# Side-chain substitutions in a minibinder for an ACT domain-containing protein

Our target is an ACT domain-containing protein from unclassified Elusimicrobiota.

Target sequence: MATQKKECYRTSIVFSLKDKVGALLSALKSFKKYRINLTRIVSRPDINKEWEYIFFIEIEGKKDSPNVKKALSELKSNTCSIYVLGTYPLKIV

Starting minibinder: GNEQEIEMEIEIKNGKLVKLKMKIEQKGGKMSKTEYDMIKEALERIYERIKESNPDLSKKDLEALRKFLKKALKKIEKFLQ

Every structure and binding effect we discuss is a model's prediction, and none is an experimental result.

## Tyr36 to Phe

We begin by changing Tyr36 to Phe in the binder's first helix, and the substitution is predicted to be neutral. Neither ring makes lasting contact with the target, so removing the hydroxyl has little to disturb. The starting design remains the parent, the best design so far, on which we build each candidate.

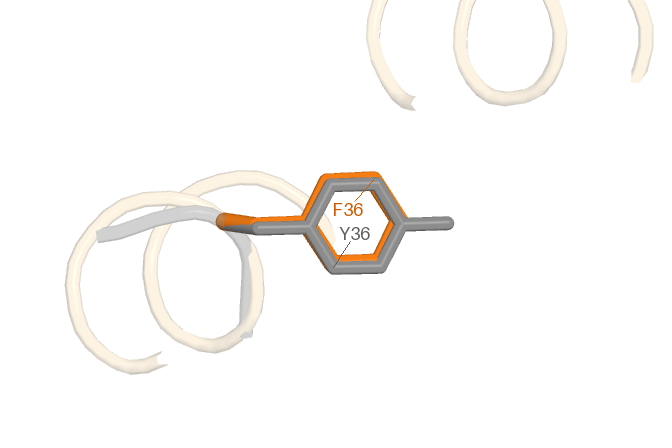
Tyr36 to Phe, with the old side chain gray and the new one orange; target residues, blue in these close-ups, are too distant to appear here. Each close-up shows one of several predicted models, with close polar atoms joined by dashes; a bond that most other predictions lack is treated as absent in the text.

## Glu35 to Val and Glu41 to Ser

This candidate changes Glu35 to Val and Glu41 to Ser, both in that helix, and comes out level in the prediction. Glu35 forms a salt bridge with target Lys49 and hydrogen bonds with Ser81 and Tyr83, but it also sits near the like-charged Asp46. Valine keeps only the packing against target Ile54 and Tyr83, while Ser41 gives up a salt bridge to target Arg44. Perhaps relief from repulsion offsets the losses, or these polar contacts are worth little. We keep the parent.

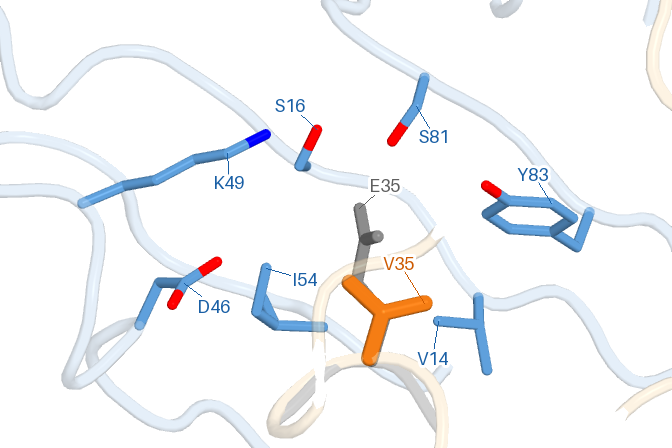
Glu35 to Val, with target Asp46, Lys49, Ile54, Ser81 and Tyr83.

## Thr34 to His and Ile39 to Leu

With Thr34 to His and Ile39 to Leu in the same helix, the modelled interface deteriorates. Thr34 hydrogen bonds to target Asp46 and to the backbone of Ile47; histidine makes neither bond and lies against Asn48 and Lys49 instead. Ile39 touches target Val14, Tyr83 and Leu85, whereas the differently branched leucine retains only Tyr83. Either substitution could be responsible, and neither is kept.

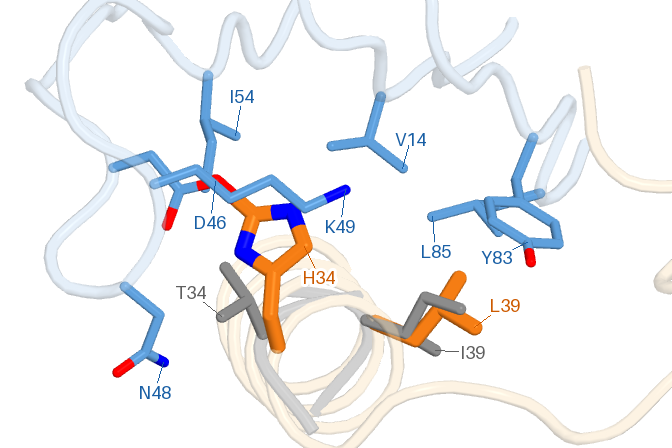
Thr34 to His and Ile39 to Leu, with the old binder laid onto the new pose, among target Val14, Asp46, Asn48, Lys49, Tyr83 and Leu85.

## Thr34 to Tyr and Ser53 to Trp

Now we take Thr34 to Tyr and Ser53 to Trp, at opposite ends of the helix, and the candidate comes out behind in the prediction. Tyrosine rests along the target loop from Asp46 to Asn48 without threonine's hydrogen bonds. Tryptophan still touches target Leu90, but loses serine's contact with Lys91, including a hydrogen bond to its backbone. Large rings seem a poor exchange for small hydroxyl groups, though we cannot divide the cost between the sites. The parent stays.

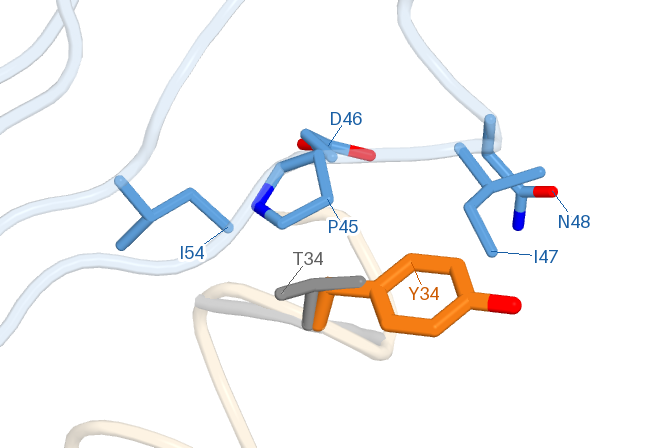
Thr34 to Tyr, beside target Asp46, Ile47, Asn48 and Ile54.

## Glu9 to Asp and Thr34 to Leu

Combining Glu9 to Asp in the binder's first strand with Thr34 to Leu is predicted to be deleterious. The shorter acid preserves a salt bridge to target Lys63 and no longer crowds the negative Asp64, which looks harmless. Leucine keeps contact with target Asp46 and Ile54, but its side chain cannot hydrogen bond, and binder Ser32 also loses its bond to Asp46. That makes position 34 the likelier cause, and we drop the pair.

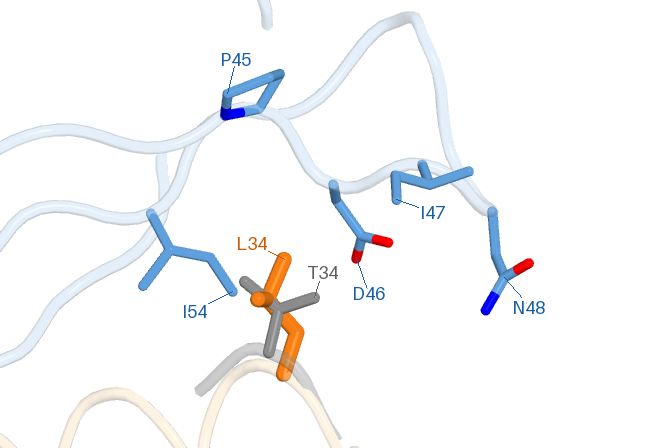
Thr34 to Leu, beside target Asp46, Ile47 and Ile54.

## Glu35 to Leu

Changing Glu35 to Leu on its own leaves the modelled interface about as good as before. Like valine, leucine lies against target Ile54 and Tyr83 and abandons the glutamate's polar interactions. Elsewhere, binder Glu3 picks up the salt bridge to target Lys49, while binder Met8 loses a backbone hydrogen bond to Thr87. Position 35 apparently does not need its charge, but the parent is unchanged.

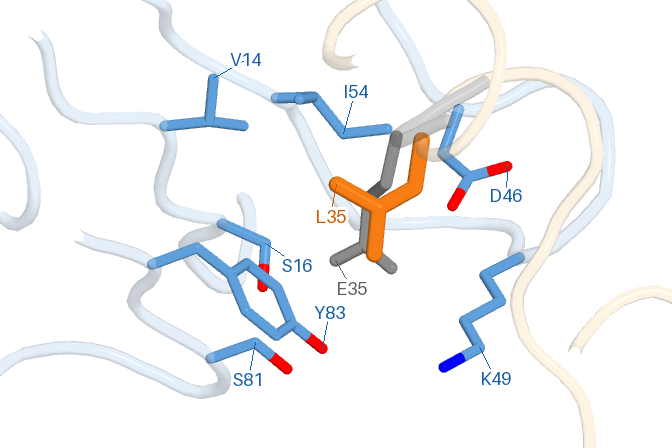
Glu35 to Leu, with target Asp46, Lys49, Ile54, Ser81 and Tyr83.

## Ala42 to Leu

Midway along the helix, Ala42 to Leu falls behind in the prediction. Alanine sits against target Phe56, and leucine reaches both Phe56 and Leu85. Extra hydrophobic contact sounds attractive, so the contacts alone do not explain this result. One possibility is that the helix lies too close to the target's sheet to accommodate the bulk comfortably. We keep alanine.

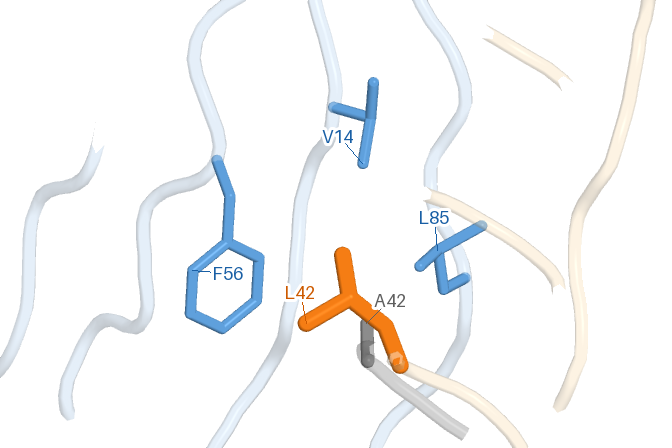
Ala42 to Leu, with target Val14, Phe56 and Leu85.

## Glu7 to Ala and Met31 to Phe

The modelled interface deteriorates when we pair Glu7 to Ala, in the first strand, with Met31 to Phe, in the loop before the helix. Either residue at position 7 only grazes target Lys63, Val84 and Leu85, and either at position 31 leans on target Tyr83. The contacts offer no clear explanation, although losing an acid near a lysine or replacing a flexible chain with a rigid ring could matter. Both substitutions are discarded.

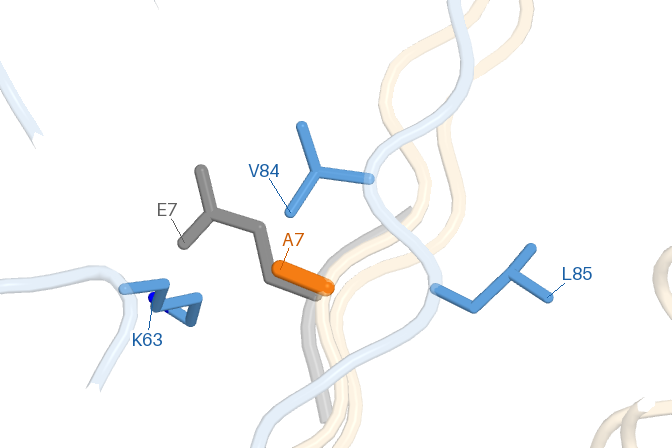
Glu7 to Ala, near target Lys63, Val84 and Leu85.

## Gln4 to Asn and Glu7 to Asp

Here we shorten two side chains, Gln4 to Asn in the opening loop and Glu7 to Asp, and the modelled interface improves. Asn4 touches target Tyr83 just as glutamine does. Asp7 turns a glancing approach into a salt bridge with target Lys63, perhaps because the shorter chain positions its charge better. Binder Glu35, meanwhile, lets go of Tyr83. The new salt bridge is a plausible source of the gain, but it is not tested alone. This candidate becomes the parent.

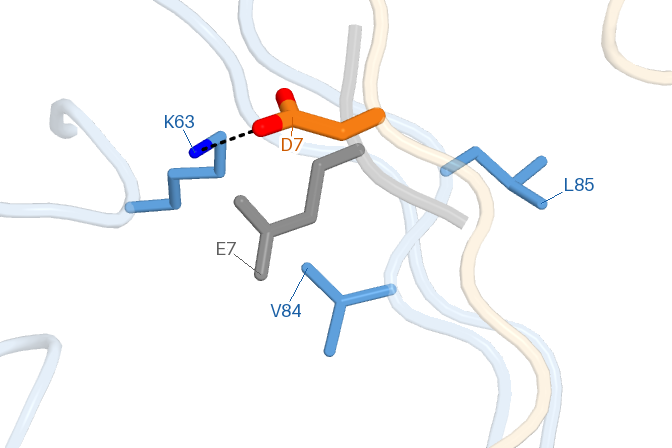
Glu7 to Asp, near target Lys63, Val84 and Leu85.

## Asn2 to Tyr

Near the binder's amino terminus, Asn2 to Tyr is predicted to be neutral. Asparagine touches target Ser81 and hydrogen bonds to Tyr83, while tyrosine finds no stable partner. Far away, binder Ser53 loses its bond to the target's Lys91 backbone. The terminal loop seems to contribute little, and we stay with the parent.

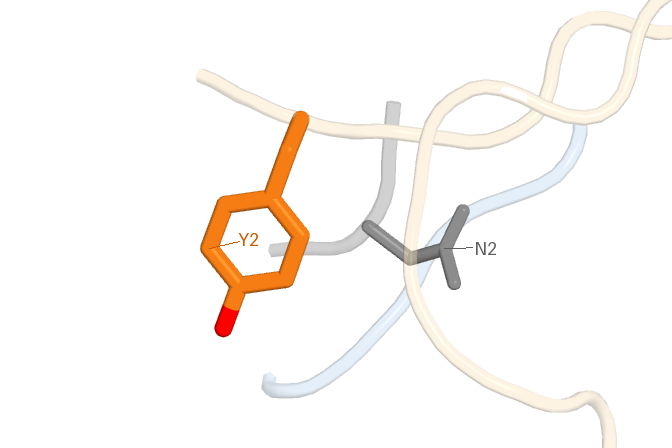
Asn2 to Tyr, with the old binder laid onto the new pose and no target residue near enough to draw.

## Thr34 to Ser and Asn54 to Asp

Next come Thr34 to Ser and, in the loop after the helix, Asn54 to Asp, and together they come out ahead in the prediction. Serine gives up threonine's contacts with target Arg44 and Ile54. However, it keeps the hydrogen bond to the Ile47 backbone and makes one to Asp46, which threonine lacks in the current parent. Asn54 only skims target Pro89 and Lys91, whereas aspartate forms a salt bridge with Lys91. Either change could help, and both pass into the new parent.

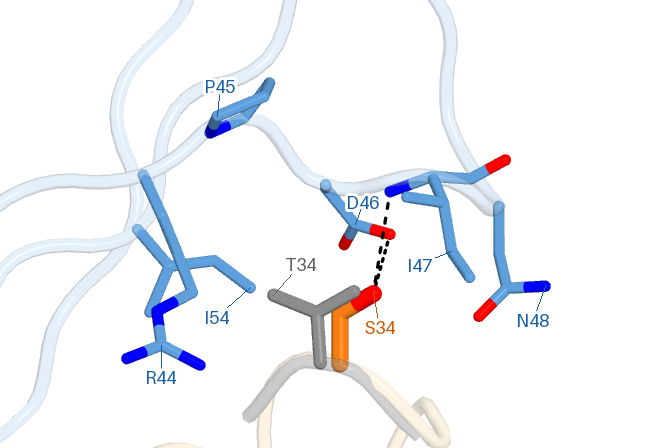
Thr34 to Ser, with target Arg44, Asp46, Ile47 and Ile54.

## Gly15 to Gln and Ile39 to Trp

Gly15 to Gln, in a binder loop, together with Ile39 to Trp is predicted to be strongly deleterious. Position 15 stays at the fringe of target Lys91. Tryptophan retains target Tyr83 and Leu85 but, like leucine earlier, loses Val14. The binder's strand also suffers: Ile6 leaves target Leu85, and Glu9 loses its salt bridge to Lys63. The large ring may disrupt a close fit, though replacing a flexible loop glycine could also strain the binder. We keep neither.

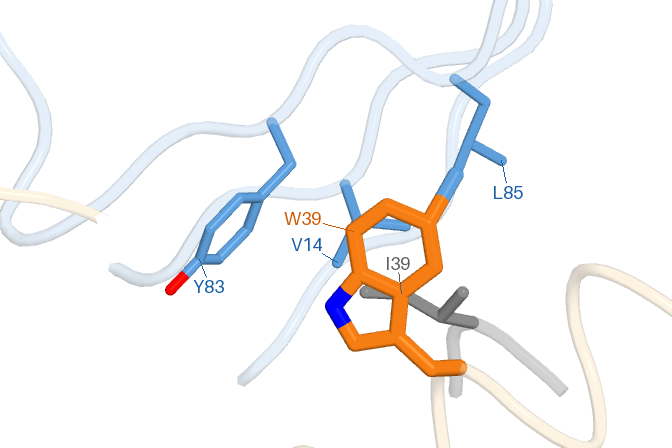
Ile39 to Trp, with target Val14, Tyr83 and Leu85.

## Glu9 to Leu and Glu35 to Ala

Removing two acids, with Glu9 to Leu and Glu35 to Ala, makes no appreciable difference in the prediction. Leu9 touches target Thr87 and sheds both the attraction to Lys63 and the repulsion from Asp64, which may roughly cancel. Ala35 loses the hydrogen bond to target Ser81 and only brushes Ile54. Position 35 again looks tolerant, and the parent stands.

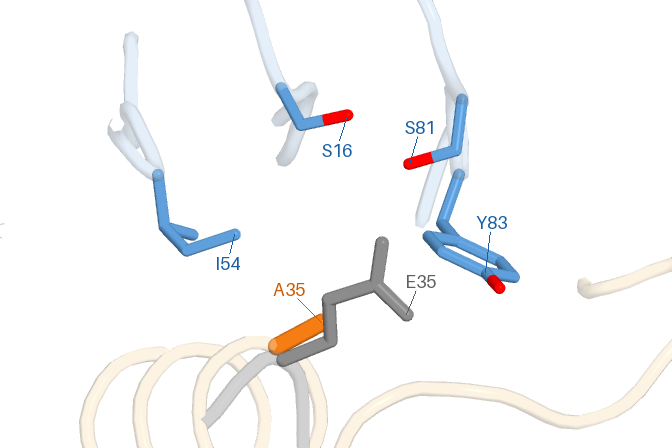
Glu35 to Ala, with target Ile54, Ser81 and Tyr83.

## Glu11 to Ser and Met38 to Leu

With Glu11 to Ser in the strand and Met38 to Leu in the helix, the modelled interface holds steady. Position 11 remains marginal to target Tyr9 and Pro89. Met38 reaches across target Val14, Val42, Arg44, Ile54 and Phe56; leucine loses Val42 and Arg44 but adds Phe55. Either hydrophobic side chain seems able to cover the middle of this patch. The parent keeps its glutamate and methionine.

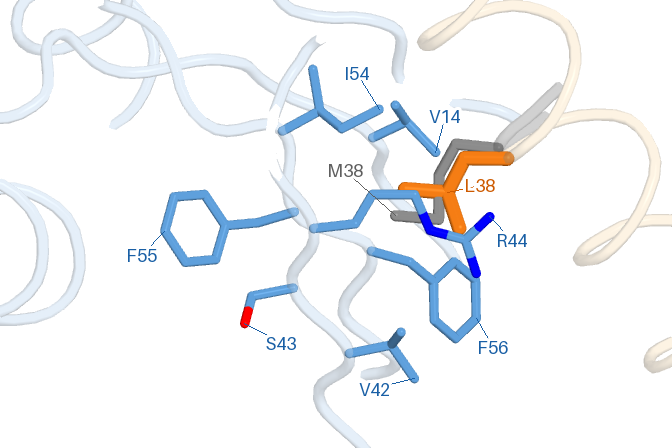
Met38 to Leu, among target Val14, Val42, Arg44, Ile54, Phe55 and Phe56.

## Ser34 to Asp

Back at the start of the helix, Ser34 to Asp is predicted to be neutral. Aspartate loses the hydrogen bond to target Asp46 and places a like charge beside it, yet preserves the bond to the Ile47 backbone. Histidine, tyrosine and leucine all lack that backbone bond, which suggests it matters more than the one to Asp46. Serine stays.

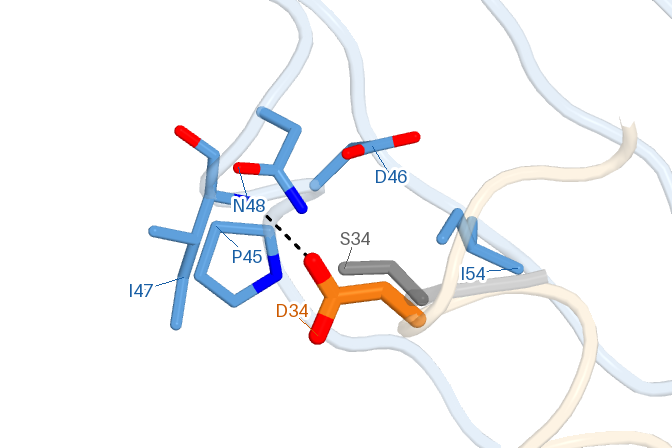
Ser34 to Asp, beside target Asp46 and Ile47.

## Arg45 to Tyr

Further along the helix, Arg45 to Tyr is predicted to be beneficial. Arginine puts its positive charge against target Arg40. Tyrosine removes that repulsion, lays its ring against target Arg40, Phe56 and Glu58, and hydrogen bonds to Glu58. Binder Arg49 loses its salt bridge to Glu58, apparently an affordable price. Because this is a single substitution, we can credit it with the gain, and it enters the parent.

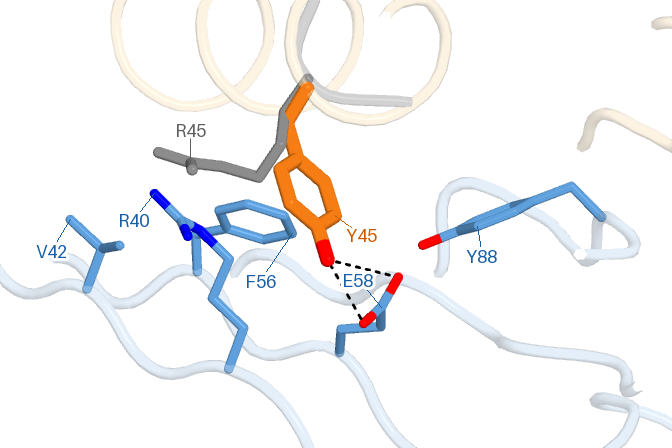
Arg45 to Tyr, with target Arg40, Phe56 and Glu58.

## Ser53 to Glu

When we change Ser53 to Glu at the end of the helix, the modelled interface deteriorates. We might expect an acid to pair with target Lys91, but no salt bridge appears. Like tryptophan, glutamate keeps only Leu90, losing both the packing against Lys91 and the hydrogen bond to its backbone. A small residue probably allows a closer approach here, so we retain serine.

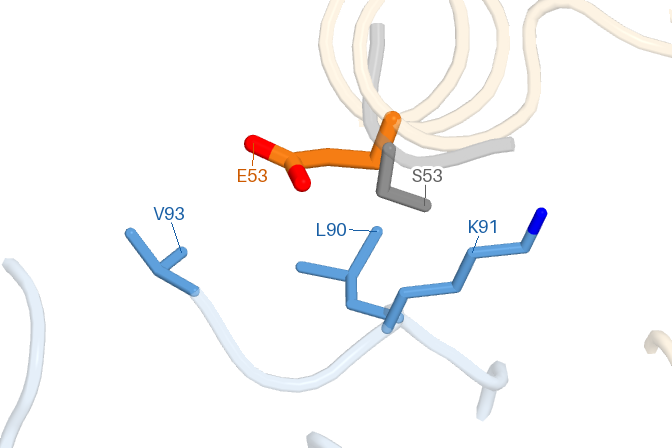
Ser53 to Glu, with target Leu90 and Lys91.

## Ile10 to Phe and Ser53 to Gly

Pairing Ile10 to Phe in the strand with Ser53 to Gly comes out even in the prediction. Phenylalanine keeps target Tyr88 but loses Pro89, and the backbone hydrogen bonds from binder positions 8 and 10 to target Thr87 disappear. Glycine loses serine's packing but bonds to target Lys91 through its own backbone, consistent with small residues fitting here. The contacts do not explain why the lost strand pairing costs so little. The parent is retained.

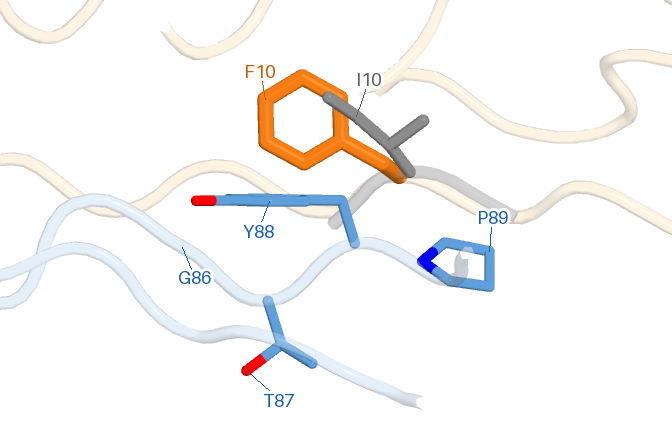
Ile10 to Phe, with target Thr87, Tyr88 and Pro89.

## What this target wants from a binder

Our best design carries Gln4 to Asn, Glu7 to Asp, Thr34 to Ser, Arg45 to Tyr and Asn54 to Asp. It comes out far ahead of the starting design in the prediction, and its interface is modelled with confidence.

Final sequence: GNENEIDMEIEIKNGKLVKLKMKIEQKGGKMSKSEYDMIKEALEYIYERIKESDPDLSKKDLEALRKFLKKALKKIEKFLQ

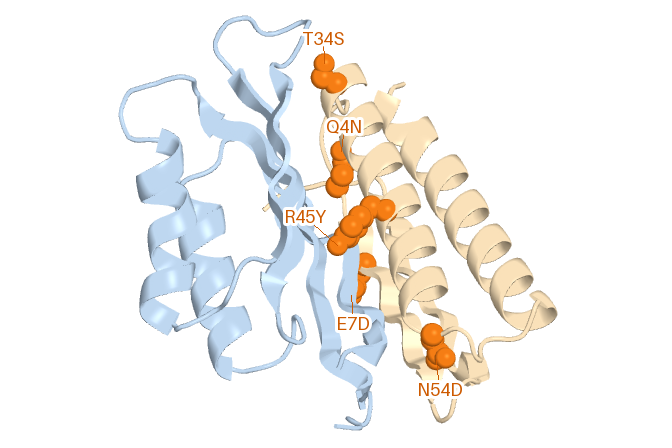
The final complex, with the target pale blue, the binder pale orange and the side chains that differ from the start shown as orange spheres.

The predictions favor a binder that lays a strand beside the target's sheet and a helix across its face. In the strand, Met8 and Ile10 pair with the target backbone at Leu85 and Thr87. In the helix, hydrophobic Met38, Ile39 and Ala42 cover the patch around target Val14, Phe56 and Leu85, while Ile46 and Ile50 meet target Tyr88. Leucine appears acceptable at position 38, but isoleucine is the safest choice at 39 and alanine at 42.

Around that core, the predictions favor a small polar residue at binder position 34 that can bond to the target's Ile47 backbone, and a small residue at 53 beside target Lys91. Tyrosine at 45 suits target Arg40, Phe56 and Glu58. Aspartates at 7 and 54 meet target Lys63 and Lys91, although each arrives with a companion substitution. Binder positions 2, 35 and 36 look forgiving.

What the predictions suggest we avoid is a positive charge at position 45 and added bulk at 34, 39, 42 and 53. The evidence is most direct at 42, 45 and 53, where we see substitutions tested alone.